Substitutions in a nanobody against an anti-sigma factor antagonist

The target was an anti-sigma factor antagonist from Streptomycetaceae, possibly a single domain of it: MEQTLAVTLDQRGGLTVLTLVGDIDHDTRPLLDGLLTRLPDPPGRIRVDMRGVPFMDSAGLHFLVELRRRQTTSGADVPTLVGVQEQPAGVLQLSGLDALLGIAA

The starting nanobody, numbered sequentially along its chain, was: QVQLVESGGGLVQPGGSLRLSCVDSRSNFSDHIKNWYRQAPGKERELVAALIFNDLPEYADSVKGRFTISRDNAKNTVYLQMRDLKPEDTAVYYCNLFDVVRLRPLPWGQGTQVTVSS

The predicted pose of the binder on its target:
């Protein structure tokens, strides 16, 4: 099965930007798990750029919840999601998880 | 057609406790994200608690430390234990399950009223 997700981590001062491009599903989940291990310690602000993500399933929900847990257990702000496309936005809303994350308008 | 049935609401004084129950008659209960929402008159429905992936609980900031979500898969039931209730917790409480395979929620039930009044 071909992987269709690229992940990038860029740190600028106290902000970490995670850029995701492609589909998020069970086949691409290991890339996201690897990304979690590269996050700064102690945590700073996190922005997840999802402008390049047209689709996600429960693997995306799992990643975002785990990212939130890492932030909140360390006393940091919840991650902010930007550029959330229609399908991922719908999944977040229908699952109720949009209420647990920082969704930029 | 699937219908969630909430129960356990009532009238309680501030500082009191209630345990809400939600029964799902369907067969794949254990695989869903399990949510409690509430809706006060004139306000939008808001998430209160979620039981996610392998029973990972998450809570809205307004109820953290006072409410506990749990489940009993043998009874297809999700619970919301509410302690130290406050007047602002007054609302109709709804459970809802999200099917992670189909990426769809189940239909809403009728909810159960919780009233916290001095």
């Amino acid at each position: 099965m071909e992987q269709t997700l690229a992940v990038t981590l860029d740190q600028r001062g106290g902000l970490t930007v995670l850029t995701l491009v492609g589909d998020i599903d069970h086949d691409t989940r290991p890339l996201l798990d690897g990304l979690l291990t590269r996050l700064p310690d102690p945590p700073g602000r996190i922005r997840v750029d999802m402008r390049g993500v047209p689709f996600m399933d429960s693997a995306g929900l799992h990643f975002l919840v785990e990212l939130r847990r890492r932030q909140t257990t360390s006393g940091a702000d919840v991650p902010t999601l930007v550029g959330v496309q229609e399908q991922p936005a719908g999944v977040l809303q229908l699952s109720g998880l949009d209420a647990l994350l920082g969704i930029a308008a | 057609q699937v219908q969630l049935v909430e129960s356990g609401g009532g009238l309680v004084q501030p500082g009191g406790s209630l345990r809400l129950s939600c029964v799902d008659s369907r067969s794949n209960f254990s695989d869903h994200i399990k949510n409690w929402y509430r809706q006060a008159p004139g306000k939008e429905r808001e998430l209160v608690a979620a039981l996610i992936f392998n029973d990972l609980p998450e809570y809205a900031d307004s109820v953290k430390g006072r409410f506990t979500i749990s489940r009993d898969n043998a009874k297809n039931t999700v619970y919301l234990q509410m302690r130290d209730l406050k007047p602002e917790d007054t609302a109709v409480y709804y459970c809802n399950l999200f099917d992670v395979v189909r990426l769809r929620p189940l239909p809403w039930g009728q909810g159960t009223q919780v009233t916290v009044s001095s």

Every structure and outcome here reflects a computed view of the interface, and none was measured in a lab.

1. The first round, P57R+L103V, was expected to hurt badly. The nanobody's Leu103, in CDR3, had rested against target Asp57 and Val91, and the shorter valine kept only Val91. In CDR2, arginine lost proline's faint contact with target Arg69. Either substitution could have been responsible, and neither was kept.

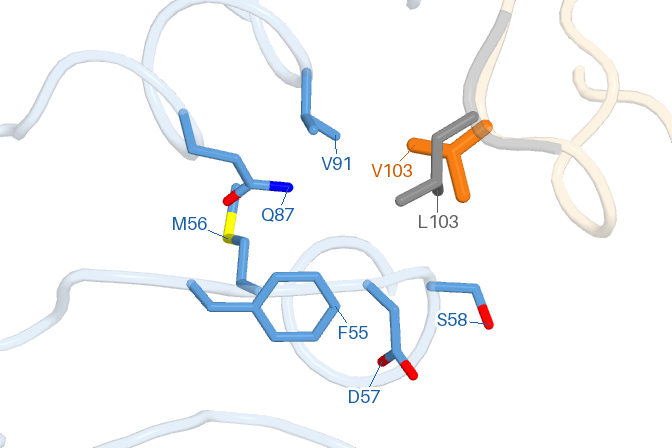
L103V near target Asp57 and Val91, with the old side chain gray, the new one orange and target residues blue. In every panel, a dashed line is a polar contact in that particular model; the text follows the consensus of the predictions, so the two can differ.

2. I33A+N35G, in CDR1, was also expected to hurt greatly and was dropped. Ile33 had brushed target Leu61, Ser95 and Leu97, while Asn35 had hydrogen-bonded to the backbone of that serine. Glycine has no side chain to make this bond, a plausible cost, although the variant could not be placed reliably.

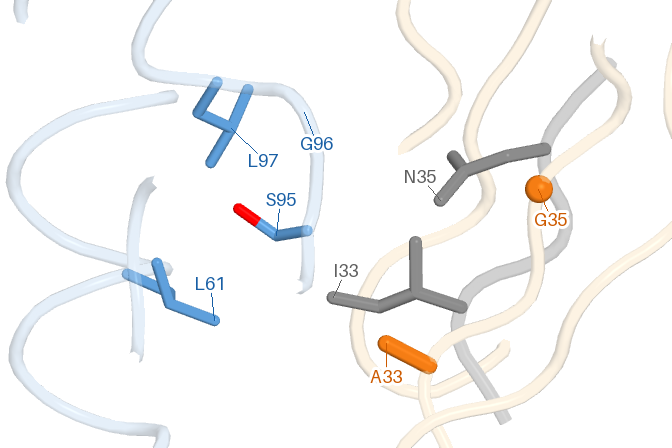
I33A+N35G beside target Leu61, Ser95 and Leu97.

3. Next came L56V+E58N+Y59S+L103G, expected to hurt severely and discarded. The nanobody's Glu58 had formed a salt bridge with target Arg68, which Tyr59 grazed, and Leu56 had leaned on target Arg69. The new arrangement was uncertain, but neutralizing Glu58 and removing the Leu103 side chain may have sacrificed both charge pairing and packing.

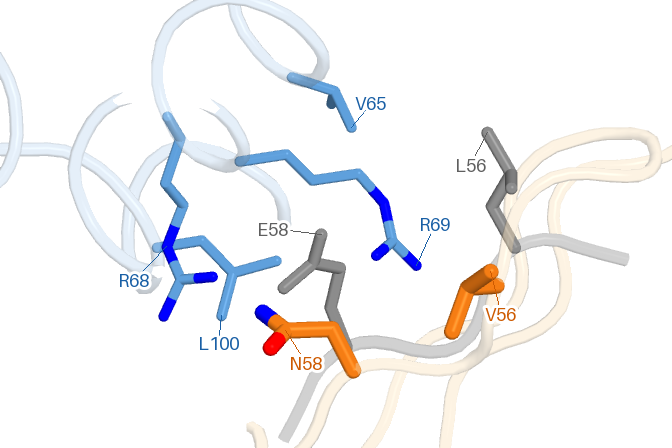
E58N+L56V near target Arg68 and Arg69, with the variant laid onto the earlier pose.

4. N35K+F53S+L56Y+L103Y was expected to do great harm, so the starting design stayed. Phe53, in CDR2, had covered target Leu61 and His62, a surface that little serine could hardly match. Lysine also replaced the compact, hydrogen-bonding Asn35. With no dependable placement, these remained only suspects.

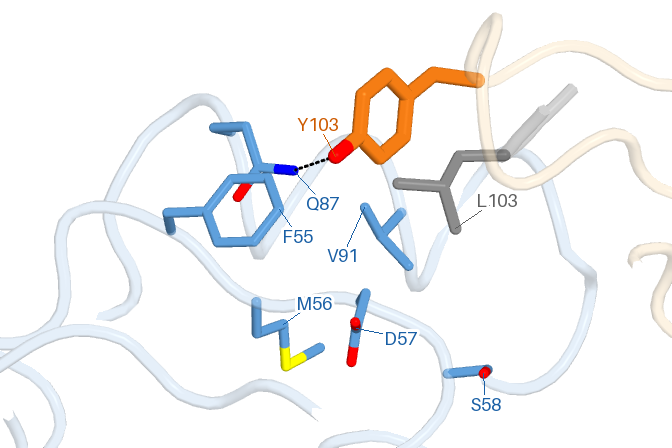
L103Y near target Phe55, Asp57 and Val91.

5. N35T+A50P+E58D+P105D was rejected, being expected to hurt substantially. The nanobody's Pro105 had sat against target Leu94, and Ala50 had just reached target Leu100. No clear binding mode emerged. A charge beside Leu94, a proline within a strand, or shorter reach at nanobody positions 35 and 58 might each have contributed.

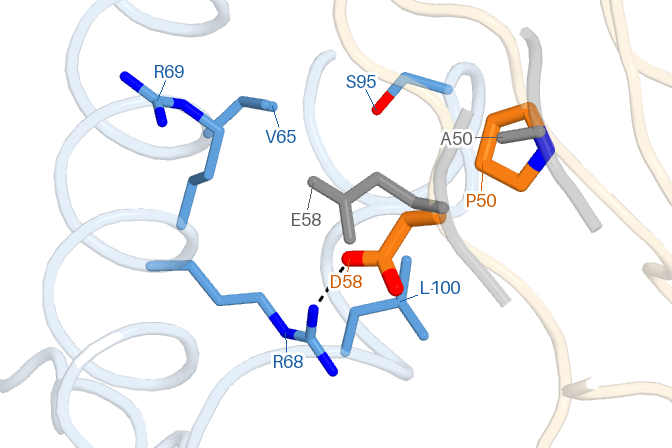
E58D+A50P with target Arg68 and Leu100.

6. The pair A50W+F98S was expected to hurt heavily and was set aside. Phe98, in CDR3, had pressed against Leu94 and Ser95 on a target helix. Serine removed that ring, while tryptophan may have crowded the space by target Leu100. The modelled complex was too uncertain to confirm either idea.

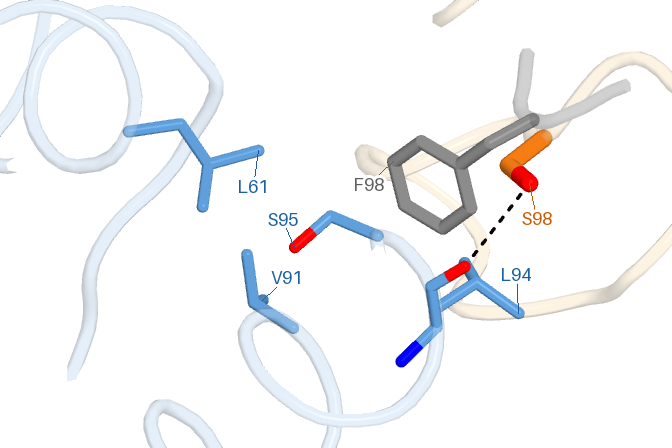
F98S facing target Leu94 and Ser95.

7. E58G+P105F, expected to hurt a great deal, went no further. Glycine could neither pair with target Arg68 nor lie against target Leu100 as glutamate had. Phenylalanine may also have been too bulky beside target Leu94, though its position was unresolved.

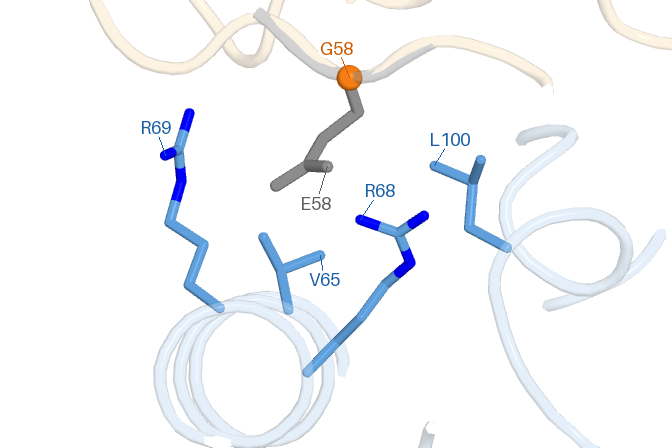
E58G near target Arg68 and Leu100, with the variant overlaid on the earlier pose.

8. F53M+F98L was expected to hurt sharply and was not retained. Leucine still met target Leu94 and Ser95, but methionine left target Leu61 for Ser58 and Ala59, keeping His62. Contacts shifted elsewhere too, with the nanobody's Leu103 losing target Asp57. Hydrophobic character alone apparently could not replace at least one of these rings.

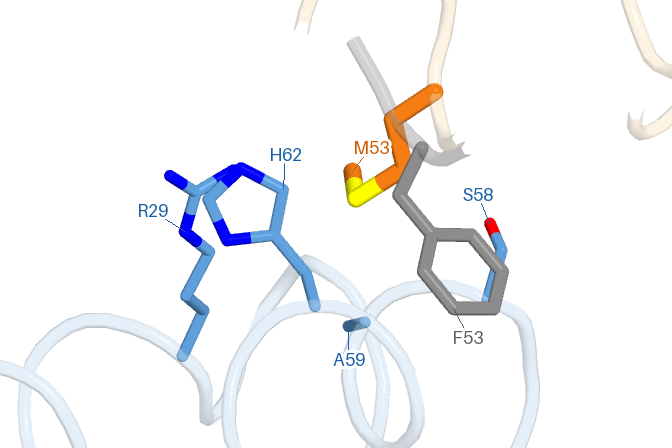
F53M near target Ser58, Ala59 and His62, with the old binder laid onto the new pose.

9. With F98S+L103F, the expected harm was again large, and both substitutions were abandoned. The variant found no convincing position on the target. Serine probably left target Leu94 less covered, and a ring in place of the nanobody's Leu103 evidently offered no rescue.

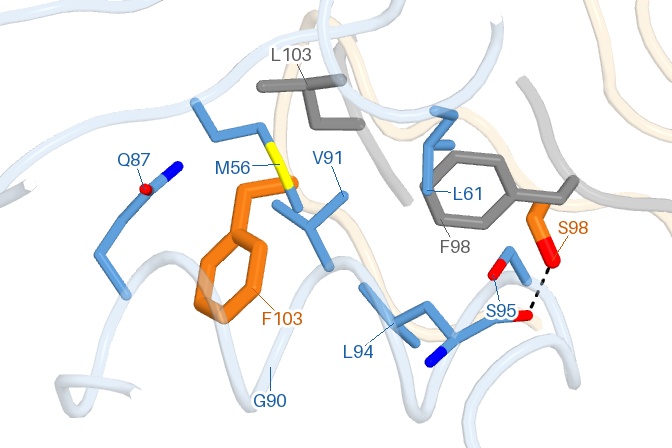
L103F+F98S around target Val91, Leu94 and Ser95.

10. F53Y+E58Y+F98V+L103I was expected to hurt badly and was passed over. Tyrosine removed the charge that had paired with target Arg68, while valine and isoleucine brought branching close to the backbone in CDR3. That may have fitted poorly around target Val91 and Leu94, but the new contacts could not be established.

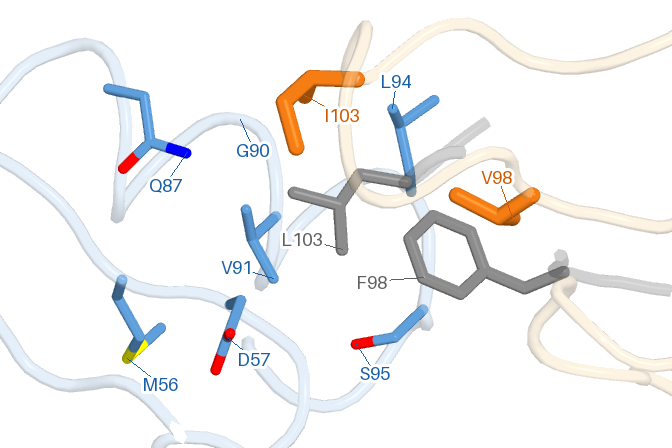
L103I+F98V near target Asp57, Val91 and Leu94.

11. N35R+L103R was expected to hurt severely, leaving the start as the best design so far. Long, positive side chains replaced the hydrogen-bond partner of target Ser95 and the leucine against target Val91. No trustworthy arrangement resulted, and any attraction to target Asp57 seemingly failed to compensate.

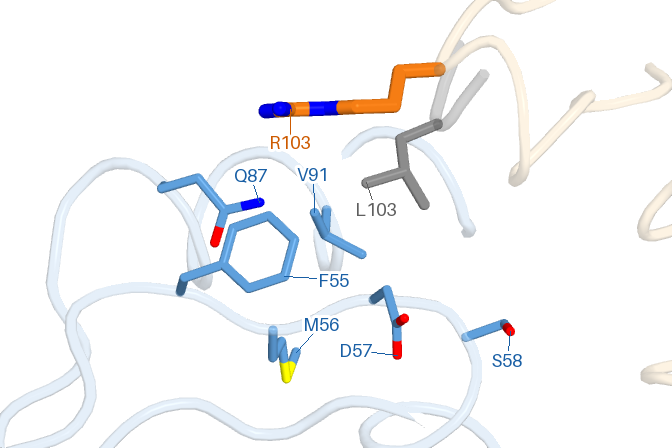
L103R beside target Asp57 and Val91.

12. V100L+P105A was expected to help, and it became the best design so far. In CDR3, Val100 had only skimmed target Ser58, whereas the longer leucine settled against it. Alanine preserved proline's contact with target Leu94, and the nanobody's Phe53 gained target Val65. Closer packing was a likely reason, though the substitutions were never tested separately.

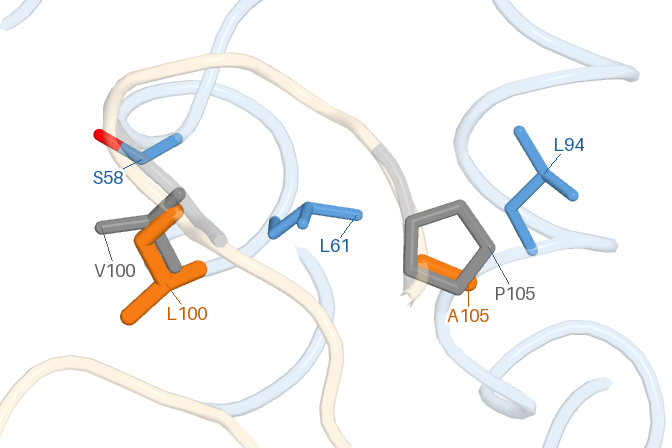
V100L+P105A with target Ser58, Leu61 and Leu94.

13. N28T+F29L+K34L+L56Y was expected to make little difference and was not adopted. The three CDR1 positions had no lasting contact with the target before or after. Tyrosine lay against target Arg69 as leucine had, which suggested that nanobody position 56 could accommodate a ring.

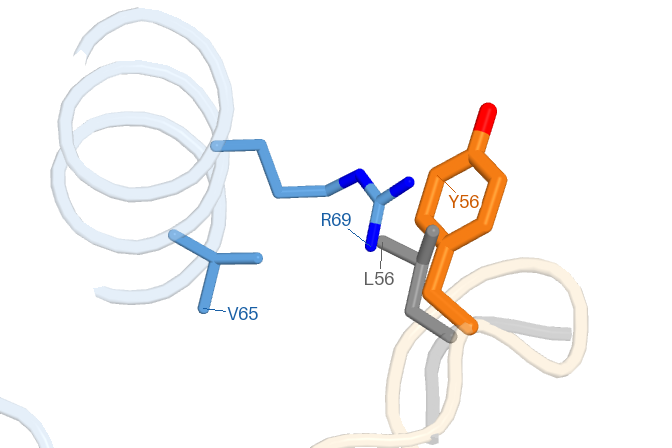
L56Y near target Val65 and Arg69.

14. I52L+N54E+L56Y+R104E was expected to help, and all four were carried forward. Tyr56 now spanned target Val65 and Arg69, Leu52 kept Val65 but lost target Leu97, and the nanobody's Phe98 gained target Val91. Glu104 made no stable contact, while Glu54 sat near target Glu66, a potentially repulsive pairing. The tyrosine's broader coverage may have contributed, but the same substitution had accompanied no gain in the previous round, so the credit belonged to the group.

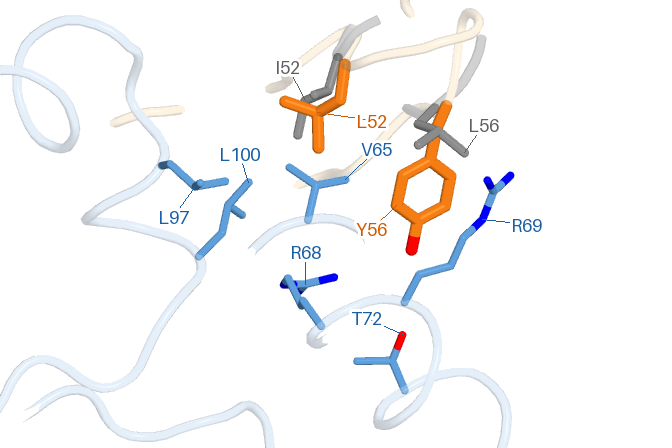
L56Y+I52L among target Val65, Arg69 and Leu97.

15. F53S+Y56F was expected to hurt greatly and was discarded. Phe56 reached target Arg68 and Thr72 as well as Val65 and Arg69, and Ser53 hydrogen-bonded to that last arginine. Those gains apparently could not repay the loss of the Phe53 ring across target Leu61, His62 and Val65.

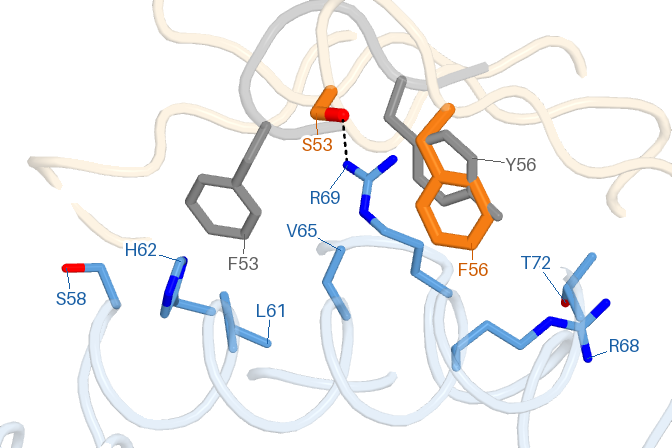
Y56F+F53S along target Leu61, His62, Val65 and Arg69.

16. Serious harm was expected from F53N+E54Q+Y56Q+L103N, which was also dropped. Gln54 removed the like-charge pairing with target Glu66, Gln56 retained target Arg69, and Asn103 exchanged contact with target Phe55 for a hydrogen bond to the backbone of target Ser58. Yet Asn53 only grazed target Val65. Lost hydrophobic coverage probably outweighed the polar gains.

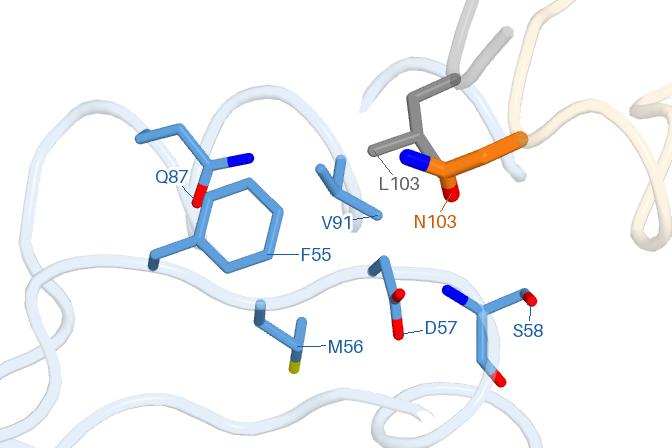
L103N beside target Phe55, Asp57 and Ser58.

17. F29L+L106S was expected to help, and both substitutions joined the best design so far. Neither position, one in CDR1 and one in CDR3, engaged the target consistently before or after. The contacts therefore did not explain the improvement.

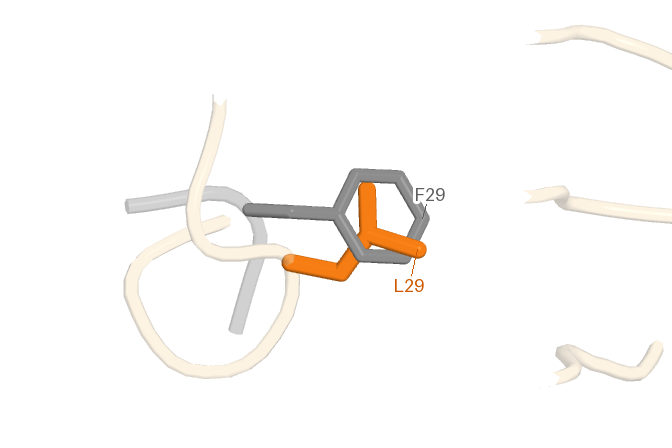
F29L, with no target residue close enough to be drawn.

18. I33S+L52M+F53N+A105S was expected to hurt heavily and was not kept. Leu52 had by then been touching target Val65 and Leu97, and methionine added target Leu61 and His62. Ser105 held on to target Leu94, but the nanobody's Ser33 and Asn53 made no persistent contact. Even a neighbor reaching the same patch seemed unable to stand in for Phe53.

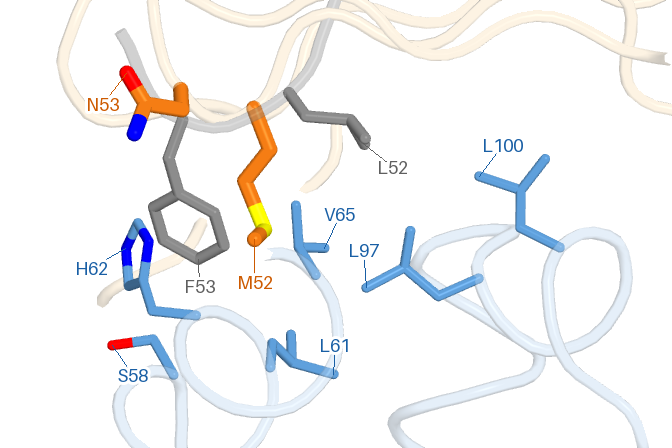
L52M+F53N near target Leu61, His62, Val65 and Leu97.

The best design overall came from round 17 and carried F29L+I52L+N54E+L56Y+V100L+R104E+P105A+L106S. Together these were expected to help greatly relative to the start, and the interface was predicted with confidence.

Its sequence was: QVQLVESGGGLVQPGGSLRLSCVDSRSNLSDHIKNWYRQAPGKERELVAALLFEDYPEYADSVKGRFTISRDNAKNTVYLQMRDLKPEDTAVYYCNLFDLVRLEASPWGQGTQVTVSS

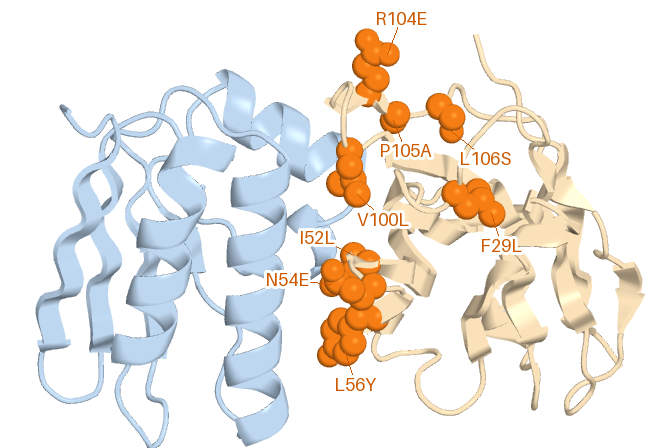
The final complex, with the target pale blue, the nanobody pale orange and side chains that differ from the start as orange spheres.

So what did this target want from a binder? The predictions favored two phenylalanines: Phe53 over target Leu61, His62 and Val65, and Phe98 over target Leu61, Leu94 and Ser95. They also favored keeping two polar anchors, Asn35 for the backbone of target Ser95 and Glu58 for target Arg68.

Around these, the preferred side chains were largely hydrophobic. The nanobody's Leu52 met target Val65 and Leu97, Tyr56 met target Arg69, and the unchanged framework Leu47 met target Ala99 and Leu100. In CDR3, Leu100, Leu103 and a small Ala105 fitted target Ser58, Asp57 and Leu94, respectively.

The predictions disfavored every variant that replaced either phenylalanine, either polar anchor or Leu103, even when new hydrogen bonds appeared. Because substitutions always came in groups, these preferences were inferred from combinations, and the clearest thing to avoid was trading aromatic packing for small polar side chains.